The surface of the target offered a binder a mixed chemical problem. Carboxylates crowd its helices and call for positive charge or hydrogen-bond donors, yet an arginine sits among them and repels any cation placed too close. Between the charges lie a tyrosine, small polar side chains and a few greasy residues, which reward close packing. A binder has to satisfy all three without burying a charge that has no partner.

The target was a four-helix bundle copper-binding protein from Bacillaceae, and the binder was a nanobody. Every structure and every outcome below was computed, not measured in the laboratory. An edit entered the baseline only if it was predicted to improve binding. Both chains are numbered sequentially from their first residue.

Target sequence: MAIERDKNIIELCISCKDMCADWLEEHNIKSPLQASNDCEKLMLECYDICSYTITALQRETPFAKEICQLCELICESCGNECTSSDSTQTQKCADLCYEVAESCRIRLF

Starting nanobody: EVQLVESGGGLVQAGGSLRLSCVASGITFLKFANAWYRQPPGNERDWVATIFTTSTKYADSVKGRFTVSRDNAKNTLYLQMNSLEPEDTATYYCWDYRNRIWGQGTLVTVSS

The predicted pose of the binder on its target:
């Protein structure tokens, strides 16, 4: 049984995953080994955790709490690392990562 | 040492207004996300509003009535609350995304 609040997390994670993918393509990062700075590394991490969180929550995982704790931490860290960029694209990605973290935090209350 | 201190809470009549402040020490709010949450008596903490680098977002229950802002020179986050309703009664907390810390909270009571 899916929880109504998890539907919002799933929707935000889909949007965030897609925006991270677009960002990585625009910055020509095709493999994990090509990431050279912390923002790039965290963008990859954010892409991966959002992708996992979507499928895990859709399957009604017994580990939803732990997954949301990790998703919150990774996405907030990505936001923190990338939000200082002069690039509007990067700032928007960082803001969306913050939104995912926020939705996860609300669930953990 | 990093601290957040909320103030501006109190007792107000329905329809009234309050402005909450959250002053940060040991950090700067510049370029980072900051949020207001609230905890109604006997309930879980709820999200109220977030100021991001490029935008602001509000919970549906407060849209049009509440405004989040920040003054980077004073290192202060604000929540302007207008048209207050008894359902807005809660302890209001600020949250700093960068350091992952809460303030101590300030109580707002809205009487009918």
């Amino acid at each position: 049984m899916a929880i109504e609040r998890d539907k919002n997390i799933i929707e935000l994670c889909i949007s965030c995953k897609d925006m991270c993918a677009d960002w990585l393509e625009e910055h020509n990062i095709k493999s994990p080994l090509q990431a050279s700075n912390d923002c790039e590394k965290l963008m990859l991490e954010c892409y991966d955790i959002c992708s996992y969180t979507i499928t895990a929550l859709q399957r009604e995982t017994p580990f939803a709490k732990e997954i949301c704790q990790l998703c919150e931490l990774i996405c907030e860290s990505c936001g923190n690392e990338c939000t200082s960029s002069d690039s509007t694209q990067t700032q928007k990605c960082a803001d969306l990562c913050y939104e995912v973290a926020e939705s996860c935090r609300i669930r953990l209350f | 040492e990093v601290q957040l201190v909320e103030s501006g809470g109190g007792l107000v009549q329905a329809g009234g207004s309050l402005r909450l402040s959250c002053v940060a020490s040991g950090i700067t709010f510049l370029k980072f996300a900051n949020a207001w949450y609230r905890q109604p008596p006997g309930n879980e903490r709820d999200w109220v509003a977030t100021i991001f680098t490029t935008s602001t977002k509000y919970a549906d229950s407060v849209k049009g009535r509440f405004t989040v802002s920040r003054d980077n020179a004073k290192n202060t986050l604000y929540l302007q609350m207008n048209s207050l309703e008894p359902e807005d009664t809660a302890t209001y907390y600020c949250w700093d995304y960068r350091n992952r810390i809460w303030g101590q909270g300030t109580l707002v009571t809205v009487s009918s």

In the starting model, the binder's K57 and R100 formed salt bridges with the target's E99 and with E72 and E76. Its F52 packed on D95, Y98 and E99, while W95 and Y97 covered the region around E76 and R105.

## A to L at position 33

Relative to the baseline, the edit A to L at position 33 was predicted to make the nanobody a much poorer binder of the target. A33, in CDR1, packed on the target's Y98, and L33 still did. The side chain of the binder's R98 even gained a hydrogen bond to the backbone of N80. The contacts therefore do not explain the loss; the extra bulk may have fitted poorly.

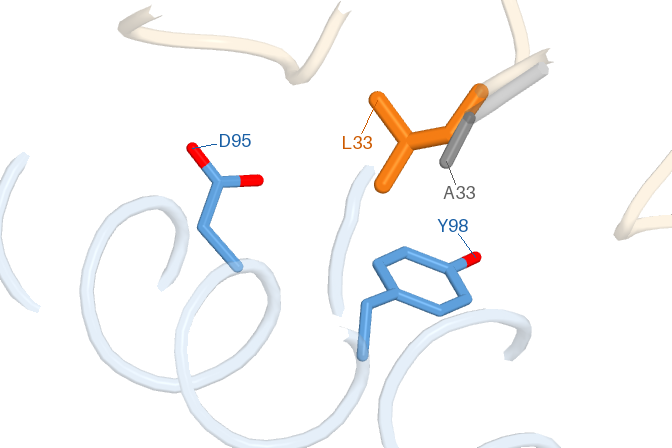
Edit A to L at position 33, with the old side chain in gray, the new one in orange and the target's D95 and Y98 in blue. These views use one predicted model apiece and draw its polar contacts as dashes; some don't hold up in repeat predictions, and the text doesn't count them.

## A to F at position 33 with Y to Q at position 97

Together, A to F at position 33 and Y to Q at position 97 left the nanobody a far weaker binder, according to the prediction. In the baseline, A33 packed on Y98. Y97, in CDR3, packed on E76 and Y98, hydrogen-bonded to E102 and held N80 through its own backbone. The mutant's model did not settle into a trustworthy arrangement, so its new contacts cannot be read, nor can the loss be assigned to either edit.

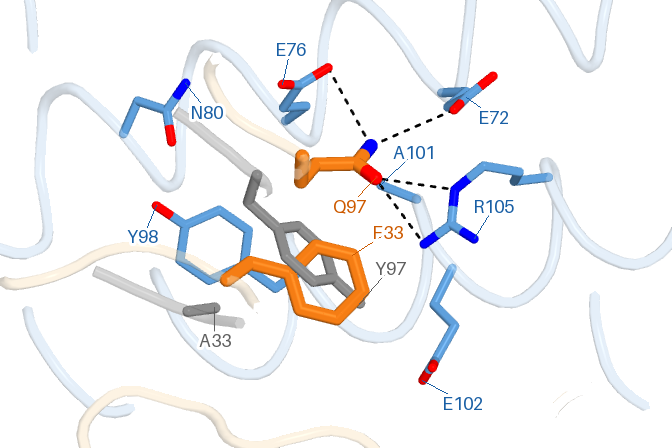
Edits A to F at position 33 and Y to Q at position 97, near the target's E76, N80, Y98 and E102.

## F to Y at position 32 with Y to R at position 97

Predicted binding of the target after F to Y at position 32 and Y to R at position 97 deteriorated. Y32 kept the packing of F32 on T83. R97 gained salt bridges with E72, E76 and E102, but it also lay close to the like-charged R105, and the backbone hydrogen bond from position 97 to N80 was gone. Around it, W47 lost its hydrogen bond to E102 and R45 its packing on F109. Repulsion from R105 may have offset part of the new attraction, though the two edits were not separated here.

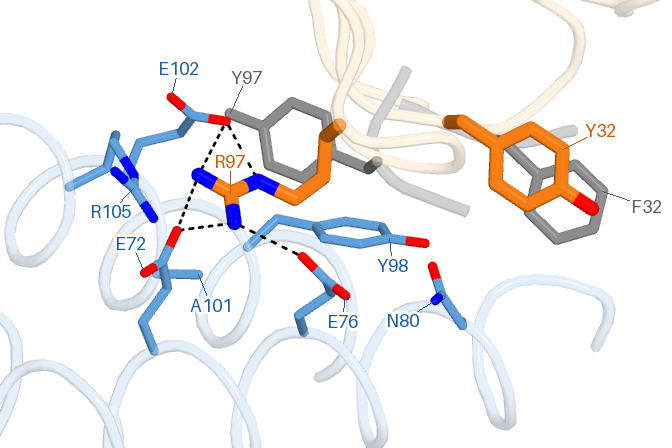
Edits F to Y at position 32 and Y to R at position 97, with the target's E72, E76, E102 and R105.

## K to R at position 31 with D to E at position 96

The mutant carrying K to R at position 31 and D to E at position 96 was predicted to be a weaker binder than the baseline. R31 kept the backbone hydrogen bond that K31 made to T83 and added packing on S84. D96 had only grazed E76, and E96 made no lasting contact. Nothing in these contacts accounts for the loss.

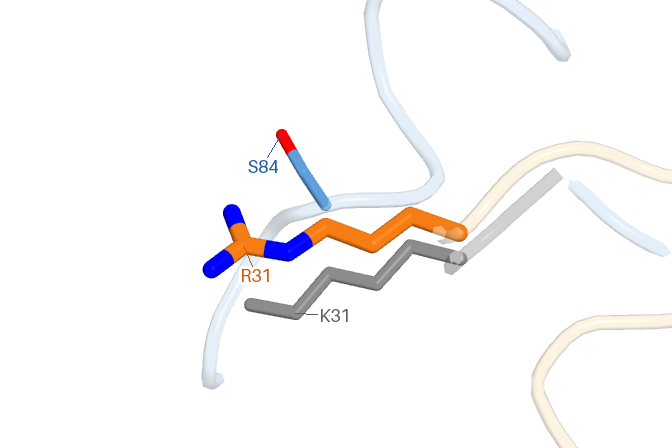
Edit K to R at position 31, beside the target's S84.

## K to S at position 31 with T to Y at position 53

Relative to the baseline, K to S at position 31 and T to Y at position 53 made the nanobody, by prediction, a much poorer binder. T53, in CDR2, had bonded to T83 through its side chain and to D95 through its backbone, and had packed on Q91. K31 had held T83 by its backbone. No reliable pose emerged for the mutant. A large ring may be hard to fit where threonine sat, but the paired edit leaves that open.

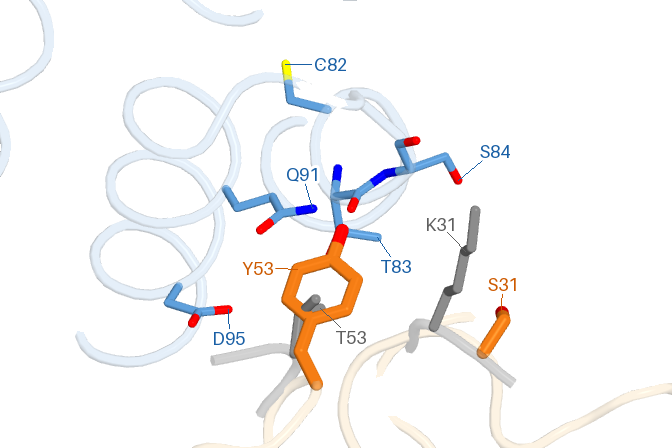
Edits K to S at position 31 and T to Y at position 53, laid onto the baseline pose near the target's T83, Q91 and D95.

## K to Y at position 57

The edit K to Y at position 57 left the nanobody a far weaker binder in the prediction. K57, in CDR2, had packed on E99 and formed a salt bridge with it. Tyrosine carries no positive charge to replace that pairing, which is the likeliest reason for the loss, although the mutant's own pose was too uncertain to inspect.

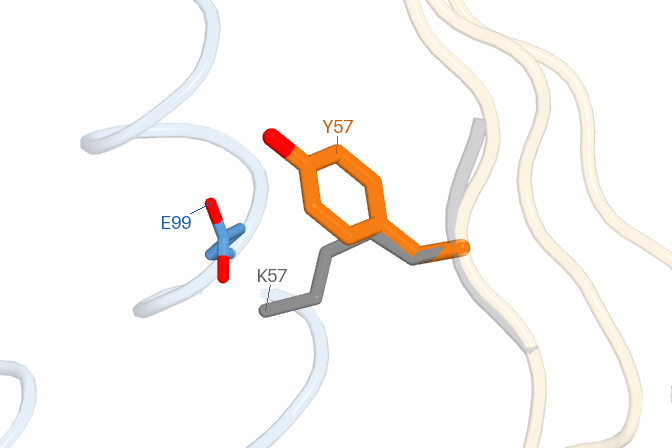
Edit K to Y at position 57, laid onto the baseline pose beside the target's E99.

## R to Y at position 100

Predicted binding after R to Y at position 100 deteriorated sharply. R100, in CDR3, had bridged E72 and E76 despite lying near R105. Tyrosine can offer a hydrogen bond but no positive charge, so two carboxylates probably lost their partner. The model gave no dependable view of Y100 itself.

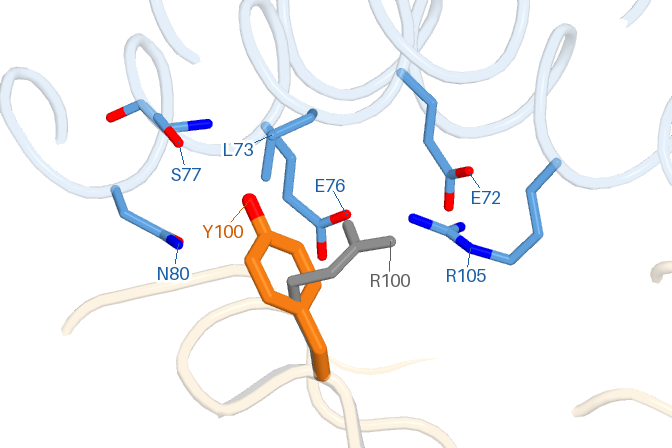
Edit R to Y at position 100, laid onto the baseline pose near the target's E72, E76 and R105.

## F to Y at position 32

The mutant with F to Y at position 32 was predicted to be no different from the baseline in binding. F32 packed on T83; Y32 did the same and also reached N80. The aromatic ring was preserved, and the added hydroxyl appears to have mattered little. The baseline kept F32.

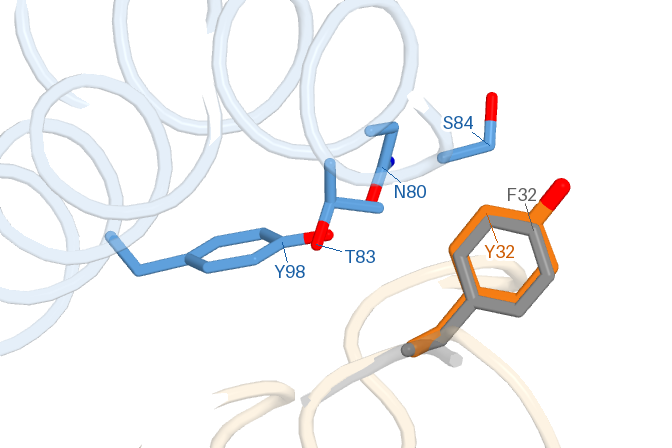
Edit F to Y at position 32, with the target's N80 and T83.

## F to L at position 32

Relative to the baseline, F to L at position 32 made the nanobody a poorer binder in the prediction. L32 lost the steady contact with T83 that F32 had made. Nearby, T53 lost its packing on Q91 and its backbone hydrogen bond to D95. Since tyrosine had been tolerated here, the ring itself was probably what counted.

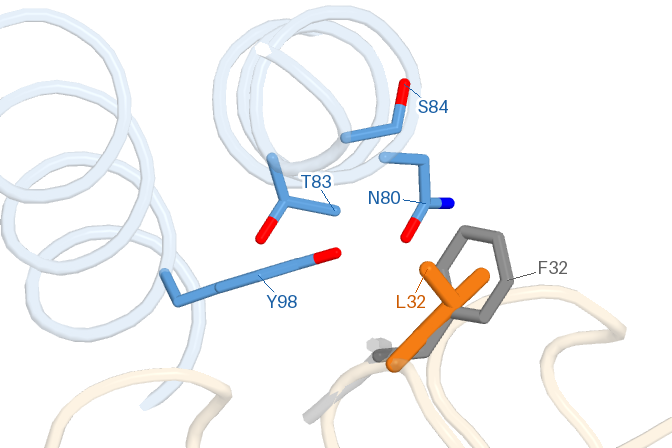
Edit F to L at position 32, with the target's N80 and T83.

## Y to V at position 97

The edit Y to V at position 97 left the nanobody a weaker binder, as modelled. V97 still packed on E76 and Y98, but the hydrogen bond to E102 and the backbone bond to N80 both disappeared, and W102 no longer packed on R105. Valine has no polar group in its side chain to replace the tyrosine hydroxyl, which may explain part of the loss.

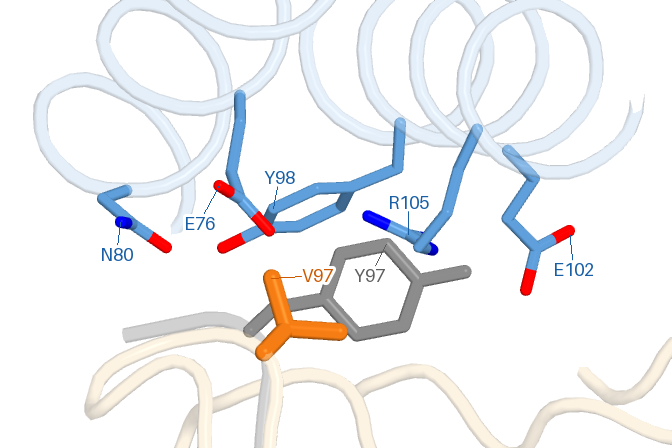
Edit Y to V at position 97, near the target's E76, N80, Y98 and E102.

## F to S at position 29 with T to S at position 54

Predicted binding after F to S at position 29 and T to S at position 54 deteriorated strongly. F29 had made no steady contact with the target. T54 had packed on Q91 and hydrogen-bonded to D95 through both side chain and backbone. Serine keeps the hydroxyl, so the size of the loss is surprising, and without a credible pose it cannot be traced to either edit.

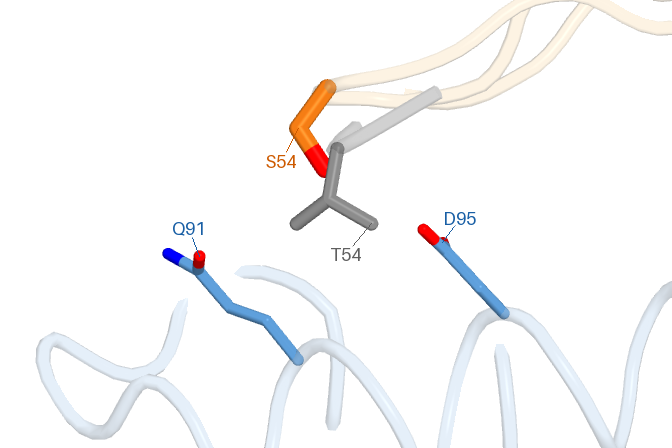
Edit T to S at position 54, with the target's Q91 and D95.

## F to V at position 52

The mutant with F to V at position 52 was predicted to be a weaker binder than the baseline. F52 had packed on D95, Y98 and E99, whereas V52 reached only Y98. T53 also lost its contacts with T83, Q91 and D95. The shorter side chain probably left part of this surface uncovered.

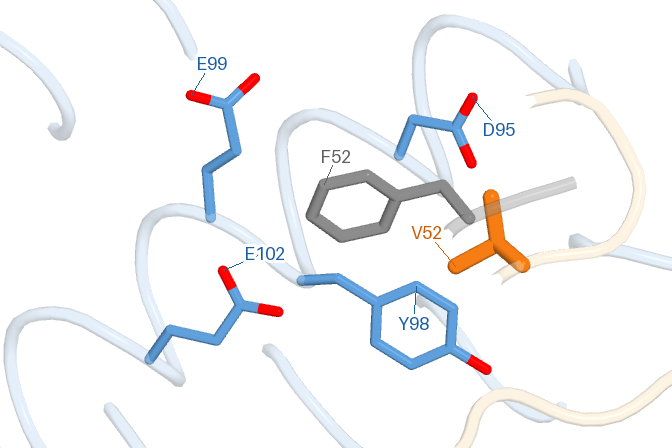
Edit F to V at position 52, with the target's D95, Y98 and E99.

## W to Y at position 95

Relative to the baseline, W to Y at position 95 was predicted to make the nanobody a better binder, and Y95 was carried forward. W95, in CDR3, had hydrogen-bonded to E76 and packed on R105. Y95 bonded to and packed on both residues, and the neighboring Y97 gained a hydrogen bond and packing with R105. A smaller ring bearing a hydroxyl seems better suited to this charged pair.

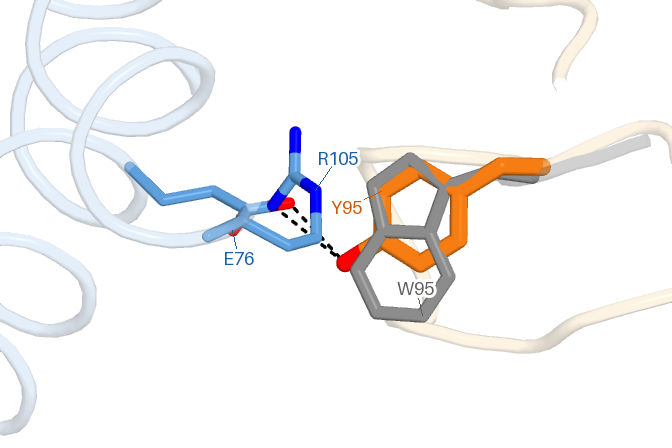
Edit W to Y at position 95, with the target's E76 and R105.

## A to K at position 35 with T to R at position 54

With A to K at position 35 and T to R at position 54, the nanobody was left a far weaker binder, by prediction. A35 had only brushed E102, while T54 had bonded to D95. Both new side chains were positive and had acids nearby, yet the model found no convincing arrangement. Charge matching on its own was evidently not enough, and the two edits cannot be told apart.

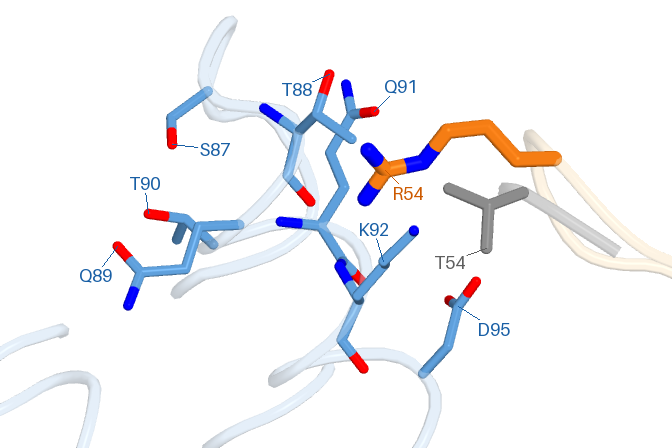
Edit T to R at position 54, laid onto the baseline pose near the target's Q91, K92 and D95.

## Y to A at position 97

Predicted binding after Y to A at position 97 improved, and A97 joined Y95 in the baseline. The tyrosine's hydrogen bonds to E102 and R105 were lost, as was R100's packing on E76. A97 nevertheless packed on E76 and Y98 and kept the backbone hydrogen bond to N80. That bond had vanished with both arginine and valine, which may be why alanine fared differently, although those edits were tried beside W95 instead of Y95.

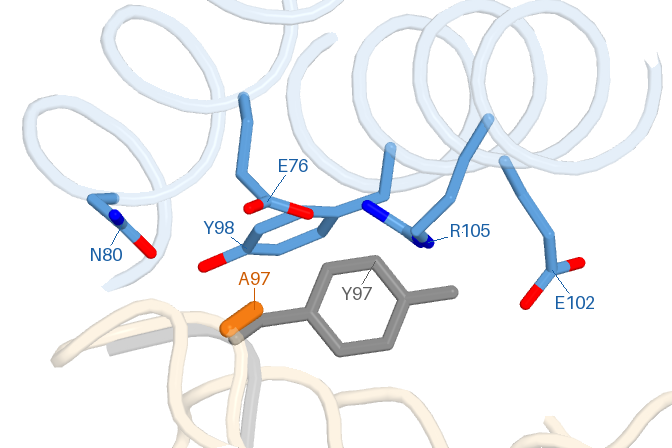
Edit Y to A at position 97, near the target's E76, N80, Y98, E102 and R105.

## F to L at position 52 with T to S at position 53

The mutant combining F to L at position 52 and T to S at position 53 was predicted to be a stronger binder than the baseline, and both edits were kept. L52 packed on D95, Y98 and E99 just as F52 had. S53 gave up the contacts of T53 with T83 and Q91, but bonded to D95 through both side chain and backbone. The firmer hold on D95 may have helped; the share owed to each edit is unknown.

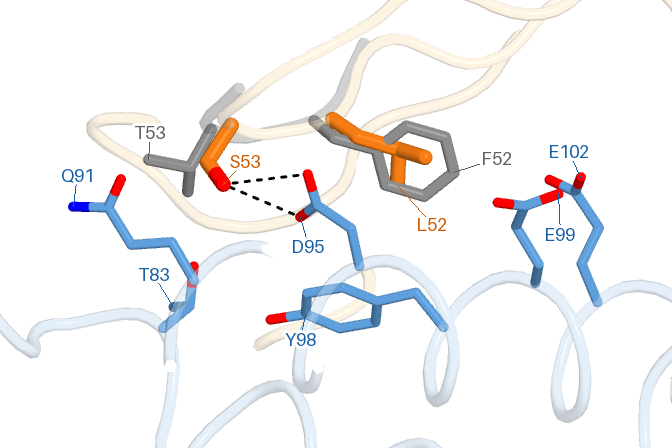
Edits F to L at position 52 and T to S at position 53, with the target's T83, Q91, D95, Y98 and E99.

## K to S at position 31 with A to V at position 35

Relative to the baseline, K to S at position 31 and A to V at position 35 made the nanobody a much poorer binder in the prediction. S31 lost its hold on T83, while V35 gained packing on I106. The whole pose shifted, and with it went both bonds from S53 to D95 and the one from Y95 to R105. The added bulk at position 35 may have forced the shift, but the loss at position 31 could have contributed.

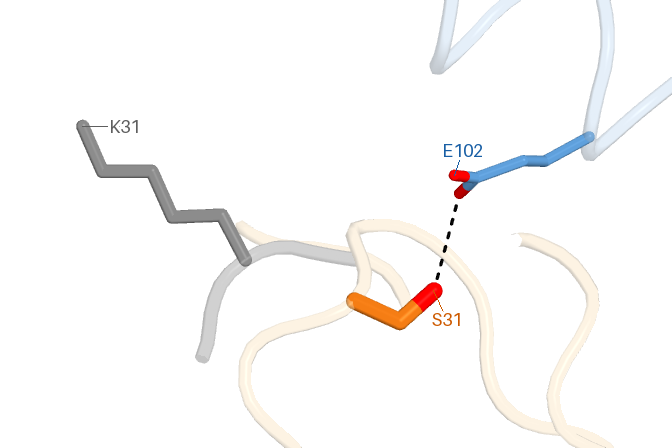
Edit K to S at position 31, with the earlier binder laid onto the new pose and the target's E102 shown.

## The final design and what the target wants

The best design carried four edits to the starting nanobody: F to L at position 52, T to S at position 53, W to Y at position 95 and Y to A at position 97. It was predicted to bind far better than the start, with a confident interface.

Final nanobody: EVQLVESGGGLVQAGGSLRLSCVASGITFLKFANAWYRQPPGNERDWVATILSTSTKYADSVKGRFTVSRDNAKNTLYLQMNSLEPEDTATYYCYDARNRIWGQGTLVTVSS

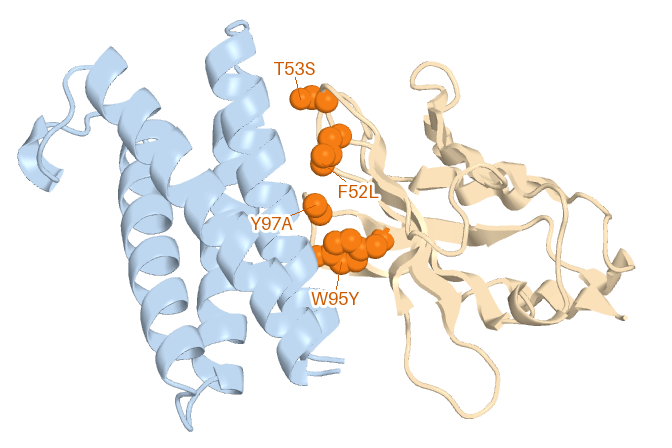
The whole final complex, with the target in pale blue, the nanobody in pale orange and the side chains at positions 52, 53, 95 and 97 as orange spheres.

The predictions favor positive charge at two places: K57 facing E99, and R100 facing E72 and E76. Replacing either with neutral tyrosine was costly. More positive charge is not automatically better, since arginine at position 97, near R105, came with a loss in its one, paired trial.

Position 95 favors tyrosine over tryptophan, to engage both E76 and R105. Position 97 favors a small alanine that leaves the backbone bond to N80 intact, at least beside Y95; valine and arginine lost that bond. Position 32 favors an aromatic ring against T83, whether phenylalanine or tyrosine, over leucine.

In CDR2, position 52 needs a hydrophobic side chain long enough to cover D95, Y98 and E99. Leucine did so and valine did not, though leucine was tested only together with serine at position 53. Position 53 appears to suit a small hydroxyl side chain that can reach D95, and T54 is best left alone, though its replacements were always paired with other edits.

Bulk is the main thing to avoid where the binder sits close. Leucine at position 33 was strongly disfavored, and larger residues at position 35 appeared only in mutants that fared badly. K31 also looks worth keeping, with the same reservation about paired edits.